Designing a minibinder for a mycobacterial EthD domain protein

A valine on one strand of the target stands out at this site: the starting minibinder laid histidine and leucine side chains against it. The target is an EthD domain-containing protein from an unclassified Mycobacterium. Nothing was tested at the bench, so all structures and effects on binding here are computed predictions.

Target sequence: MNTEATETPSDQRLLIEILDIDGPLRPEVIAWVRTEVERRSSNPDLGVVEHWVAVSDDSGALGEERSRVLLMHHPVAPVGQIPLPDTPPDWLTMRHTYDAEPVSRLRADGRPEPGTANGLRFVAMNCAEGAEDEFHAWYEEDHLPKFSHVPGVLEGRRLHSPNSPRKHLALYWLEDIDIVGIPEWKAAAGTEWTAEMRKKTFDRDRINFVPFPSGQV

Starting binder: LNLADIKRRFARLMQRDDDDDEDDDEDDDRRRRRGGGGEGDKARRRENKKAHLASLKKAYEQVALAEERRQ

Computed backbone of the complex, before any changes:
Amino acid sequence: MNTEATETPSDQRLLIEILDIDGPLRPEVIAWVRTEVERRSSNPDLGVVEHWVAVSDDSGALGEERSRVLLMHHPVAPVGQIPLPDTPPDWLTMRHTYDAEPVSRLRADGRPEPGTANGLRFVAMNCAEGAEDEFHAWYEEDHLPKFSHVPGVLEGRRLHSPNSPRKHLALYWLEDIDIVGIPEWKAAAGTEWTAEMRKKTFDRDRINFVPFPSGQV
Amino acid sequence: LNLADIKRRFARLMQRDDDDDEDDDEDDDRRRRRGGGGEGDKARRRENKKAHLASLKKAYEQVALAEERRQ
């Protein structure tokens, strides 16, 4: 029997930062983000550094009012908090940090490696007090499997970030961000159990990302 | 990404935003309003998304042109 796939171990955490940026994506922001990615990539303990830019979220403010950038780190050693930049620019209005512990991961058979992704779906939320057992069961038995088996979903991960205002995360690496609009995705989002869980969950931050432009040569 | 690739990516993103994803997400969230929100709110969101995608496209184009100028 062949050994297990060459996957990130299920106990591997992710360090995720979502940067809220005043105004549109523009050359000065792009240059700064490139410098940050280079600085973080020079630290071998942080592992692979992904960078993504939001194309849609729940706020309705993306564009002239705000841009959002996601930096994701796949640490290969115990690391603490990522140090703040020297003097952060005035247009960096918020840094949302997620020190995310793995809960579960699902990659449907025959899917390409997540490193080939051209889309990333980020979901963060909170669960009402007293509903956590049902929340876990729903995610494990209904939500994560159904989304992870949608054609074009490369991998789904569920994580827990106890040090963040939104404690429950799901990430989906996608062949293309357009996957979030196909009928199979909508069916996965529309189960009766999901409708019940909507009443017991809150603080949702749902963001669709595409690869950040500075990663292209 | 060259300029042609950027054009294709953003044409697809512009098309998708008009159709699908936001209606499902709005129904799932605290933004629910009497069957899915008002027409003015949806029109504003659609226009904001188009403006956002246009500004992102410009940013990608600026990077692509800067890379070509270095050659």
């Amino acid at each position: 029997m062949n050994t297990e796939a060459t996957e990130t171990p299920s106990d591997q955490r992710l360090l995720i930062e979502i940067l809220d940026i005043d105004g549109p994506l523009r050359p000065e922001v792009i240059a700064w983000v490139r410098t940050e990615v280079e600085r973080r990539s020079s630290n071998p303990d942080l592992g692979v550094v992904e960078h993504w830019v939001a194309v849609s979220d729940d706020s309705g403010a993306l564009g002239e009012e705000r841009s959002r950038v996601l930096l994701m780190h796949h640490p290969v050693a115990p690391v603490g908090q990522i140090p703040l930049p020297d003097t952060p620019p005035d247009w960096l209005t918020m840094r949302h940090t997620y020190d995310a512990e793995p809960v579960s991961r699902l990659r449907a058979d025959g899917r390409p490696e997540p490193g080939t992704a051209n889309g990333l779906r980020f979901v963060a939320m909170n669960c009402a007090e007293g509903a956590e057992d049902e929340f876990h069961a729903w995610y494990e038995e209904d939500h994560l499997p159904k989304f992870s088996h949608v054609p074009g979903v490369l991998e789904g991960r569920r994580l827990h970030s106890p040090n963040s205002p939104r404690k429950h995360l799901a990430l989906y690496w996608l062949e293309d961000i357009d996957i979030v609009g196909i009928p199979e995705w909508k069916a996965a989002a529309g189960t009766e159990w999901t409708a019940e869980m909507r009443k017991k969950t809150f603080d949702r931050d749902r963001i669709n990302f595409v690869p950040f432009p500075s990663g292209q040569v | 990404l060259n300029l042609a690739d950027i054009k294709r990516r953003f044409a697809r993103l512009m098309q998708r935003d008009d159709d699908d994803d936001e209606d499902d997400d709005e129904d799932d969230d605290r933004r629910r309003r009497r069957g899915g929100g008002g027409e003015g709110d949806k029109a504003r969101r659609r226009e904001n998304k188009k403006a956002h995608l246009a500004s992102l496209k410009k940013a990608y184009e600026q990077v692509a042109l800067a890379e070509e100028r270095r050659q």

The binder's third helix ran across target Leu25, Ile30, Val53, Val55 and Pro213, while its first helix and an acidic loop supplied salt bridges.

The first variant, with tyrosine in place of binder Leu1, glutamine in place of Asn48 and isoleucine in place of Leu56, was predicted to bind more weakly than the start. The binder shifted, Gln48 lacked the hydrogen bond to target Gly60, and Ile56 traded target Leu25 for Val53.

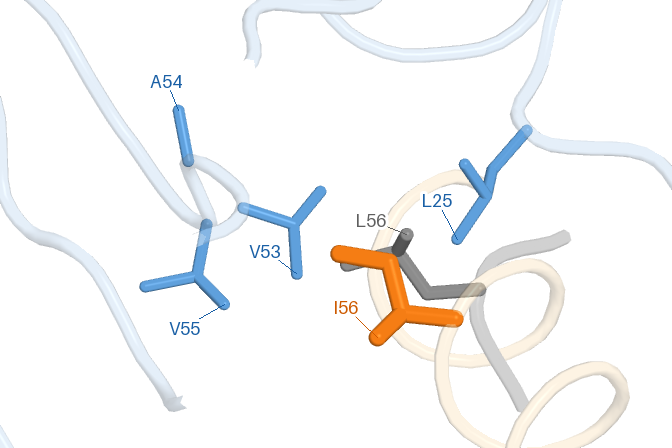
Isoleucine in place of Leu56, with the old side chain gray, the new one orange, and target Leu25, Val53 and Val55 blue. These views use one predicted model apiece and draw its polar contacts as dashes; some don't hold up in repeat predictions, and the text doesn't count them.

Phenylalanine in place of binder Leu1, glutamate for Leu13, glutamine for Asp27 and leucine for Tyr60 came out far behind in the prediction. No reliable binding arrangement emerged. Tyr60 had rested against target Val53 and Pro213, so losing its ring may have contributed.

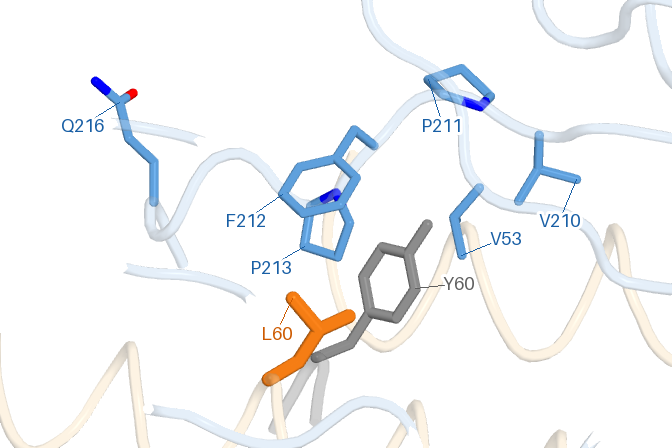
Leucine in place of Tyr60, near target Val53, Val210 and Pro213.

With glutamate in place of both binder Leu13 and Leu53, predicted affinity was far lower, and the binder could not be placed with confidence. Both leucines had been near target Val55, and Leu13 also near target Asp178. A carboxylate probably suits neither a nonpolar surface nor an acidic neighbor.

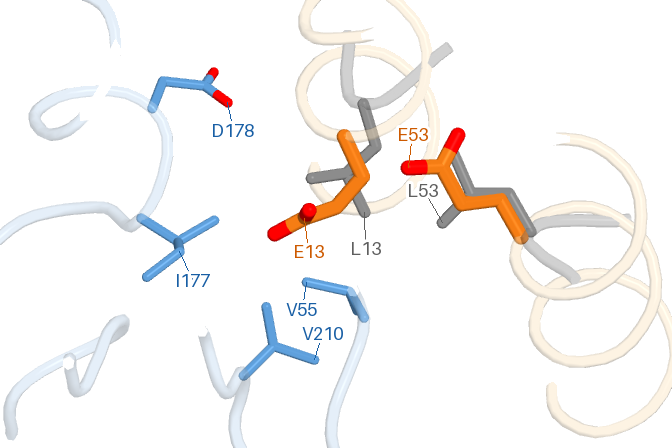
Glutamates in place of Leu13 and Leu53, with target Val55, Ile177 and Asp178.

Arginine in place of binder Asn48 and tyrosine in place of His52 came out ahead in the prediction, and this became the best design so far. In a shifted pose, Arg48 kept the hydrogen bond to target Gly60 and added a salt bridge to target Glu65. Tyr52 still bonded to the target's Ala54 backbone, though no longer to Gly63, and extended its packing to target Ala54 and Ser67. The charge pair, the larger ring or both may have helped.

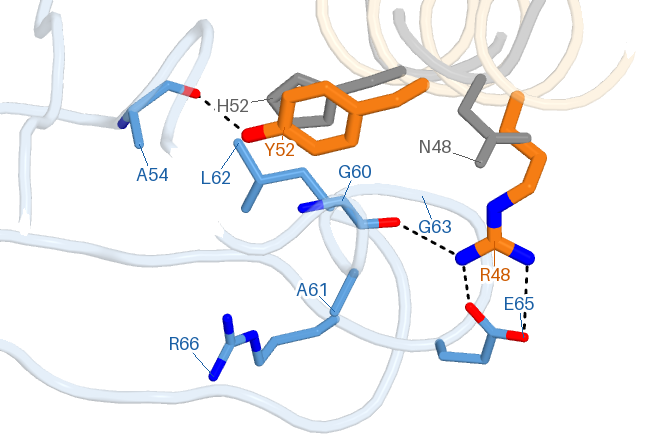
Tyrosine in place of His52 and arginine in place of Asn48, with target Ala54, Gly60 and Glu65.

Adding glutamate in place of binder Asp24, histidine for Lys49, arginine for Ala54 and alanine for Arg69 gave higher predicted affinity, and all were carried forward. The pose moved again. His49 hydrogen-bonded to the backbone of target Val55, which the lysine had only grazed, while position 24 exchanged a salt bridge to target Arg206 for a backbone hydrogen bond to target Arg198. The other two made no lasting contact, and no change can take sole credit.

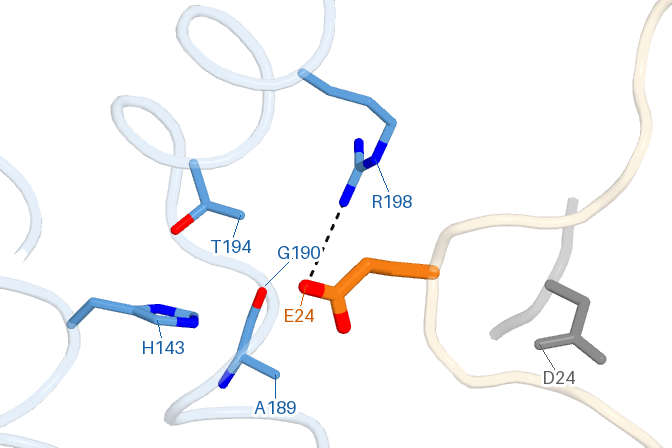
Glutamate in place of Asp24 near target Thr194 and Arg198, with the old binder overlaid on the new pose.

A variant with aspartate in place of binder Lys7, alanine for Asp17 and phenylalanine for Tyr60 was predicted to bind more tightly and became the best design so far. Of these positions, only 60 touched the target. Without the hydroxyl it lost its hydrogen bond to target Pro211, but it added target Val210 to its contacts with Val53 and Pro213. This nonpolar patch may reward a well-seated ring more than a hydrogen bond.

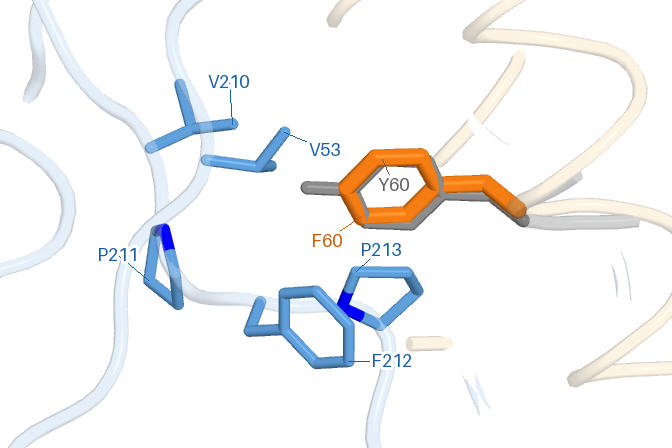
Phenylalanine in place of Tyr60, among target Val53, Val210, Pro211 and Pro213.

Glutamate in place of binder Asp5 and Asp19, with lysine for Arg30, left predicted affinity about the same and was not kept. Each swap preserved charge at a position with no stable target contact.

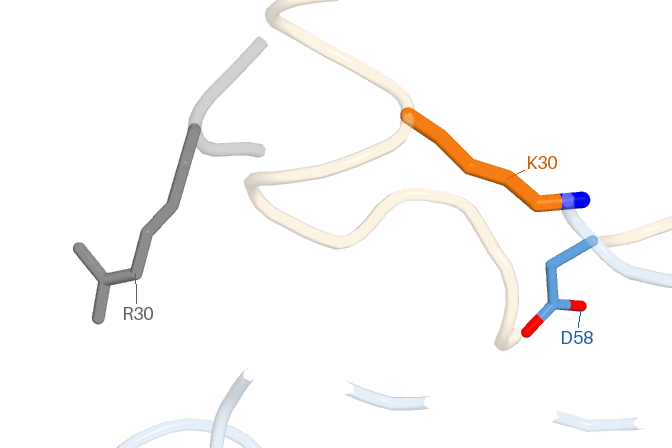
Lysine in place of Arg30 with target Asp58, the old binder overlaid on the new pose.

Leucine in place of binder Met14, serine for Asp23 and alanine for Arg70 came out about level in the prediction and were set aside. None engaged the target before or after, and some packing lost at binder Leu56 and Phe60 carried no evident cost.

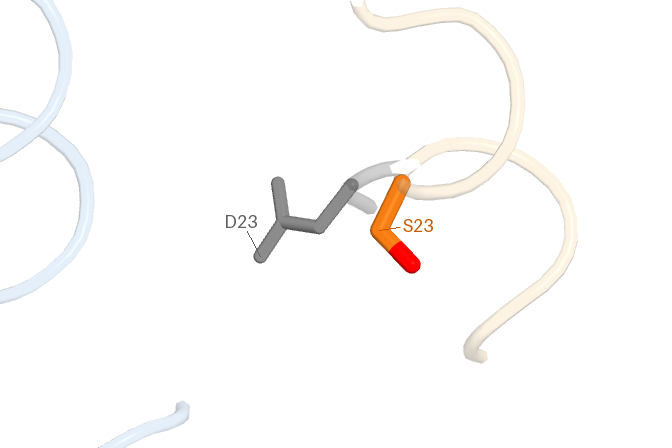
Serine in place of Asp23, with no target residue close enough to show.

Glutamine in place of binder Tyr52 and isoleucine in place of Phe60 made predicted binding far weaker. There was no trustworthy pose to inspect, but removing the rings that had covered target Ala54 to Gly63 at one spot and Val210 and Pro213 at another is a plausible cause.

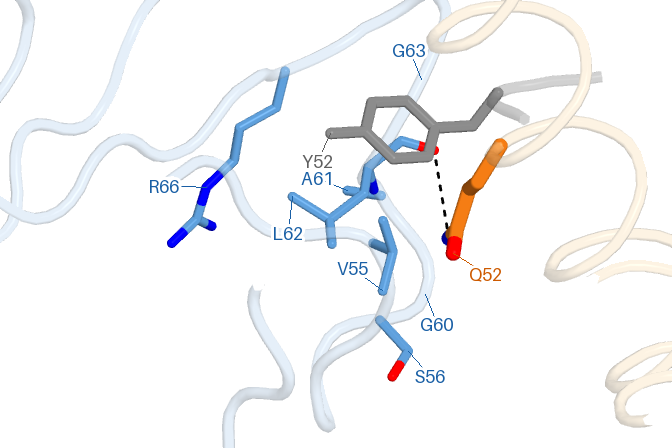
Glutamine in place of Tyr52, near target Val55, Leu62 and Gly63.

Serine in place of binder Asp23 with lysine for Glu39 was essentially neutral in the prediction, so the best design so far stood. Neither position held on to the target, which may be why even a charge reversal was tolerated.

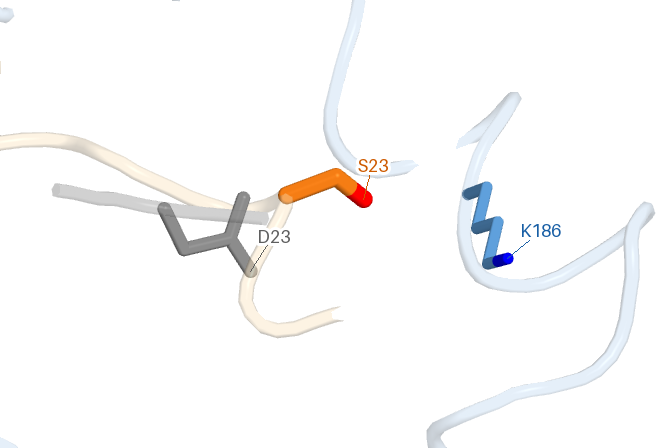
Serine in place of Asp23, with target Lys186.

With phenylalanine in place of binder Arg9, tyrosine for Asp25 and valine for Tyr52, predicted affinity was much lower. The binder shifted, with Phe9 still meeting target Val210, but position 25 lost its salt bridge to target Arg206. The short Val52 reached target Val55 and Leu62 while giving up Gly63 and the hydrogen bond to Ala54. Either position's losses could have mattered.

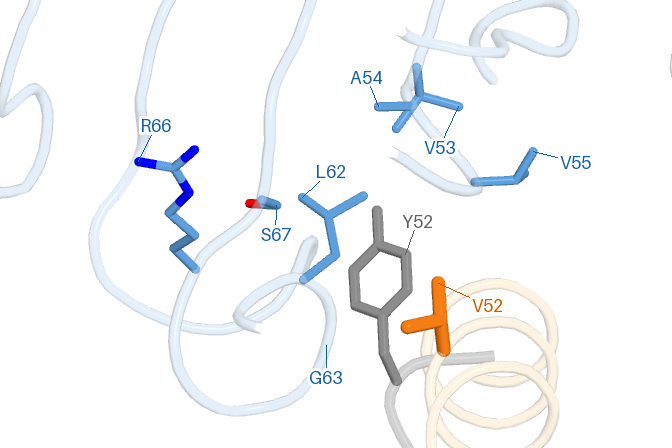
Valine in place of Tyr52, with target Ala54, Val55, Leu62 and Gly63.

Glutamine in place of binder Arg9, lysine for Asp25 and proline for Phe60 fell far behind in the prediction, with no dependable pose. Proline removes the aromatic ring and tends to break a helix, and lysine would put a positive charge where aspartate had paired with target Arg206.

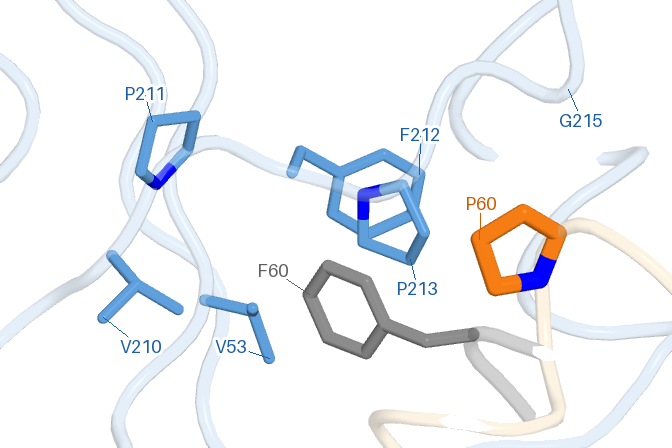
Proline in place of Phe60, near target Val53, Val210 and Pro213.

The variant with asparagine in place of binder Glu26 and glutamine for both Tyr52 and Val63 was predicted to bind more weakly. Asn26 gained a backbone hydrogen bond to target Arg206, and Gln63 stayed against target Ile30 and Pro213, although a polar amide may suit them poorly. Gln52 kept much of the tyrosine's packing but lost target Ala54, hydrogen bond included.

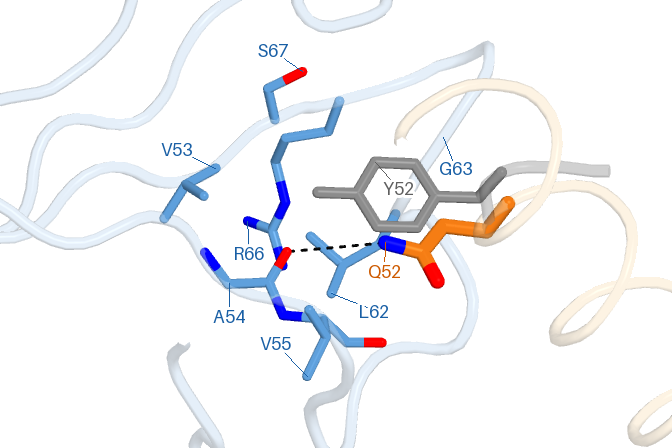
Glutamine in place of Tyr52, with target Ala54, Val55, Leu62 and Gly63.

Lysine in place of binder Arg45, tyrosine for Ser55, tryptophan for Ala59 and tyrosine for Phe60 lowered predicted affinity sharply. Where the alanine had sat on target Leu25, Trp59 lay against target Pro27, Ile30 and Pro213. Tyr60 regained the bond to target Pro211 but left Val53 and Val210. Since tyrosine had reached target Val53 in earlier designs, the added bulk nearby may have displaced the helix.

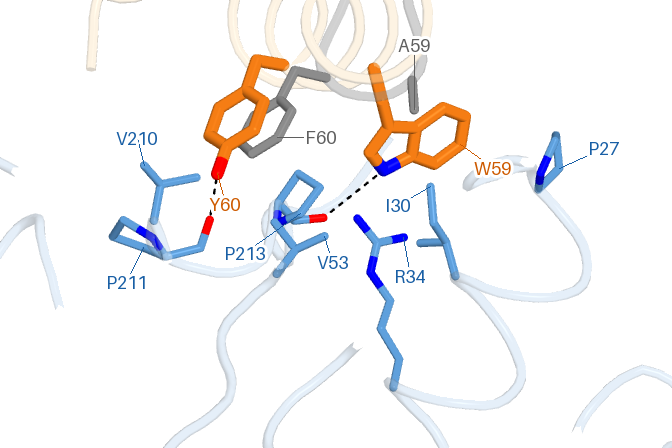
Tyrosine in place of Phe60 and tryptophan in place of Ala59, with target Pro27, Ile30, Val53 and Pro213.

Glutamine in place of binder Arg9, lysine for Arg45, arginine for Ser55 and phenylalanine for Val63 came out behind in the prediction. Yet Gln9 bonded to the target's Pro211 backbone, Arg55 paired with target Glu64, and Phe63 spread over target Pro27, Ile30, Ala31 and Arg34. In the shifted pose, position 63 left target Pro213 and positions 9 and 60 left target Val210, which may have outweighed those gains.

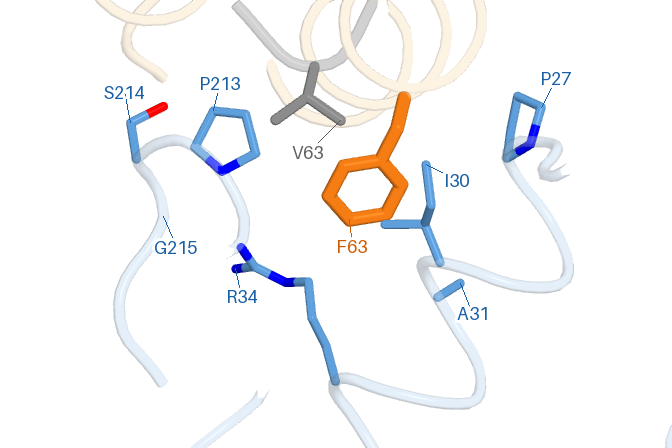
Phenylalanine in place of Val63, with target Pro27, Ile30, Ala31 and Arg34.

For aspartate in place of binder Glu26 and leucine in place of Tyr52, predicted affinity was lower. Position 26 lost only a glancing contact with target Arg206. Leu52 covered target Val55, Leu62 and Gly63 but missed Ala54, and its side chain cannot form a hydrogen bond.

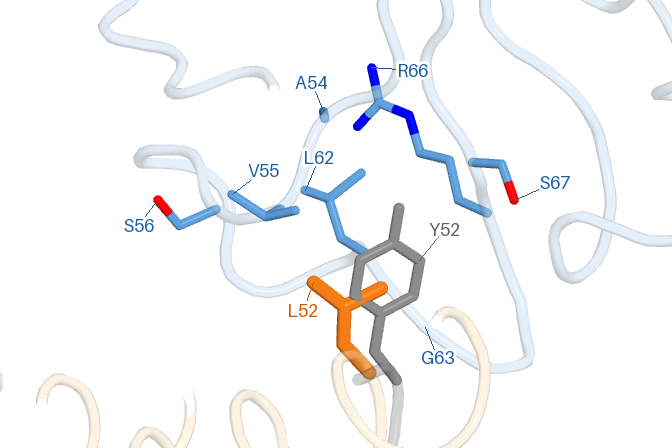
Leucine in place of Tyr52, with target Ala54, Val55, Leu62 and Gly63.

A variant carrying valine in place of binder Leu53, methionine for Phe60 and arginine for Glu67 was predicted to bind far more weakly, and its placement was uncertain. Glu67 had only brushed the target, so likelier causes are a shorter reach toward target Val55 and a flexible chain replacing the flat ring.

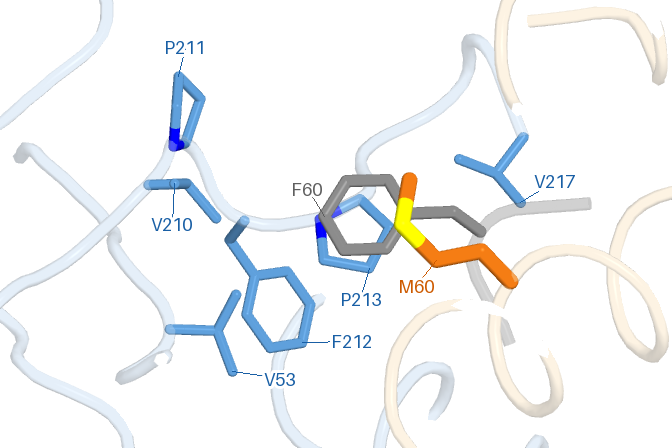
Methionine in place of Phe60, near target Val53, Val210 and Pro213.

Aspartate in place of binder Glu26 with glycine for Gln62 left predicted affinity about unchanged and was not adopted. Asp26 formed a salt bridge with target Arg198, while position 62 lost a faint contact with target Pro27. This suggests that Leu52 caused the earlier setback involving Asp26.

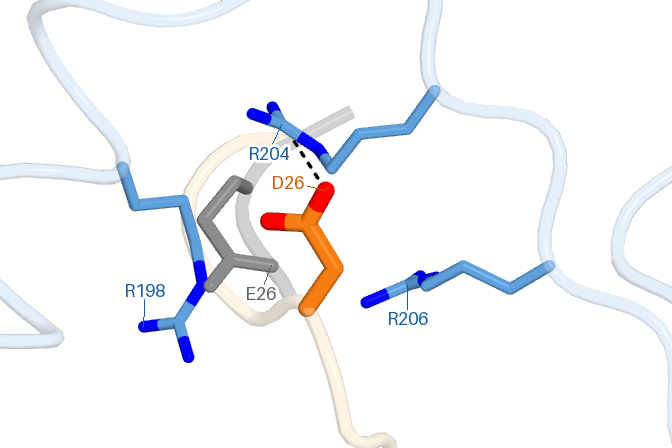
Aspartate in place of Glu26 near target Arg198 and Arg206, with the old binder overlaid on the new pose.

The best design overall was the variant that introduced Phe60, predicted to bind far more tightly than the start, with a confidently modelled interface. Its new residues were Asp7, Ala17, Glu24, Arg48, His49, Tyr52, Arg54, Phe60 and Ala69.

Final binder: LNLADIDRRFARLMQRADDDDEDEDEDDDRRRRRGGGGEGDKARRRERHKAYLRSLKKAFEQVALAEEARQ

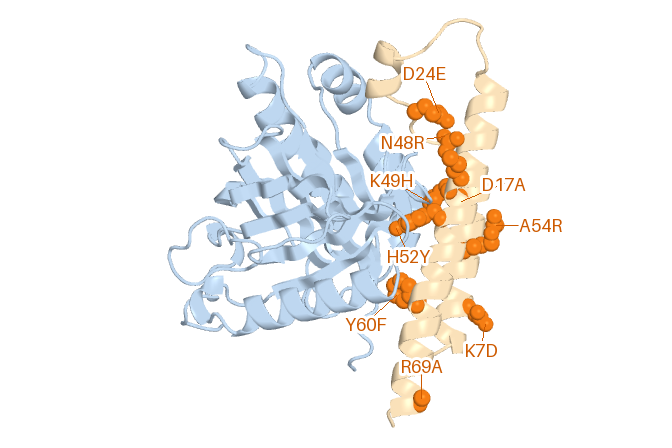
The final complex, with the target pale blue, the binder pale orange and side chains that differ from the start as orange spheres.

The predictions favor a helix with two aromatic anchors: tyrosine at binder position 52, which packs around target Val55 and Leu62 while bonding to the Ala54 backbone, and phenylalanine at 60, against target Val53, Val210 and Pro213. Around them, the favored design has leucines at 13, 53 and 56 covering target Val55, histidine at 49 bonding to that valine's backbone, and small nonpolar residues at 59 and 63. At the edges, binder Arg12 pairs with target Asp176 and Asp178, and binder Asp21 and Asp25 with target Lys186 and Arg206, respectively.

Because changes always came in groups, each position's role is an inference. Still, the predictions argue against nonaromatic residues at 52 or 60, acids at 13 and 53, bulky rings at 59 or 63, and losing the acid at 25.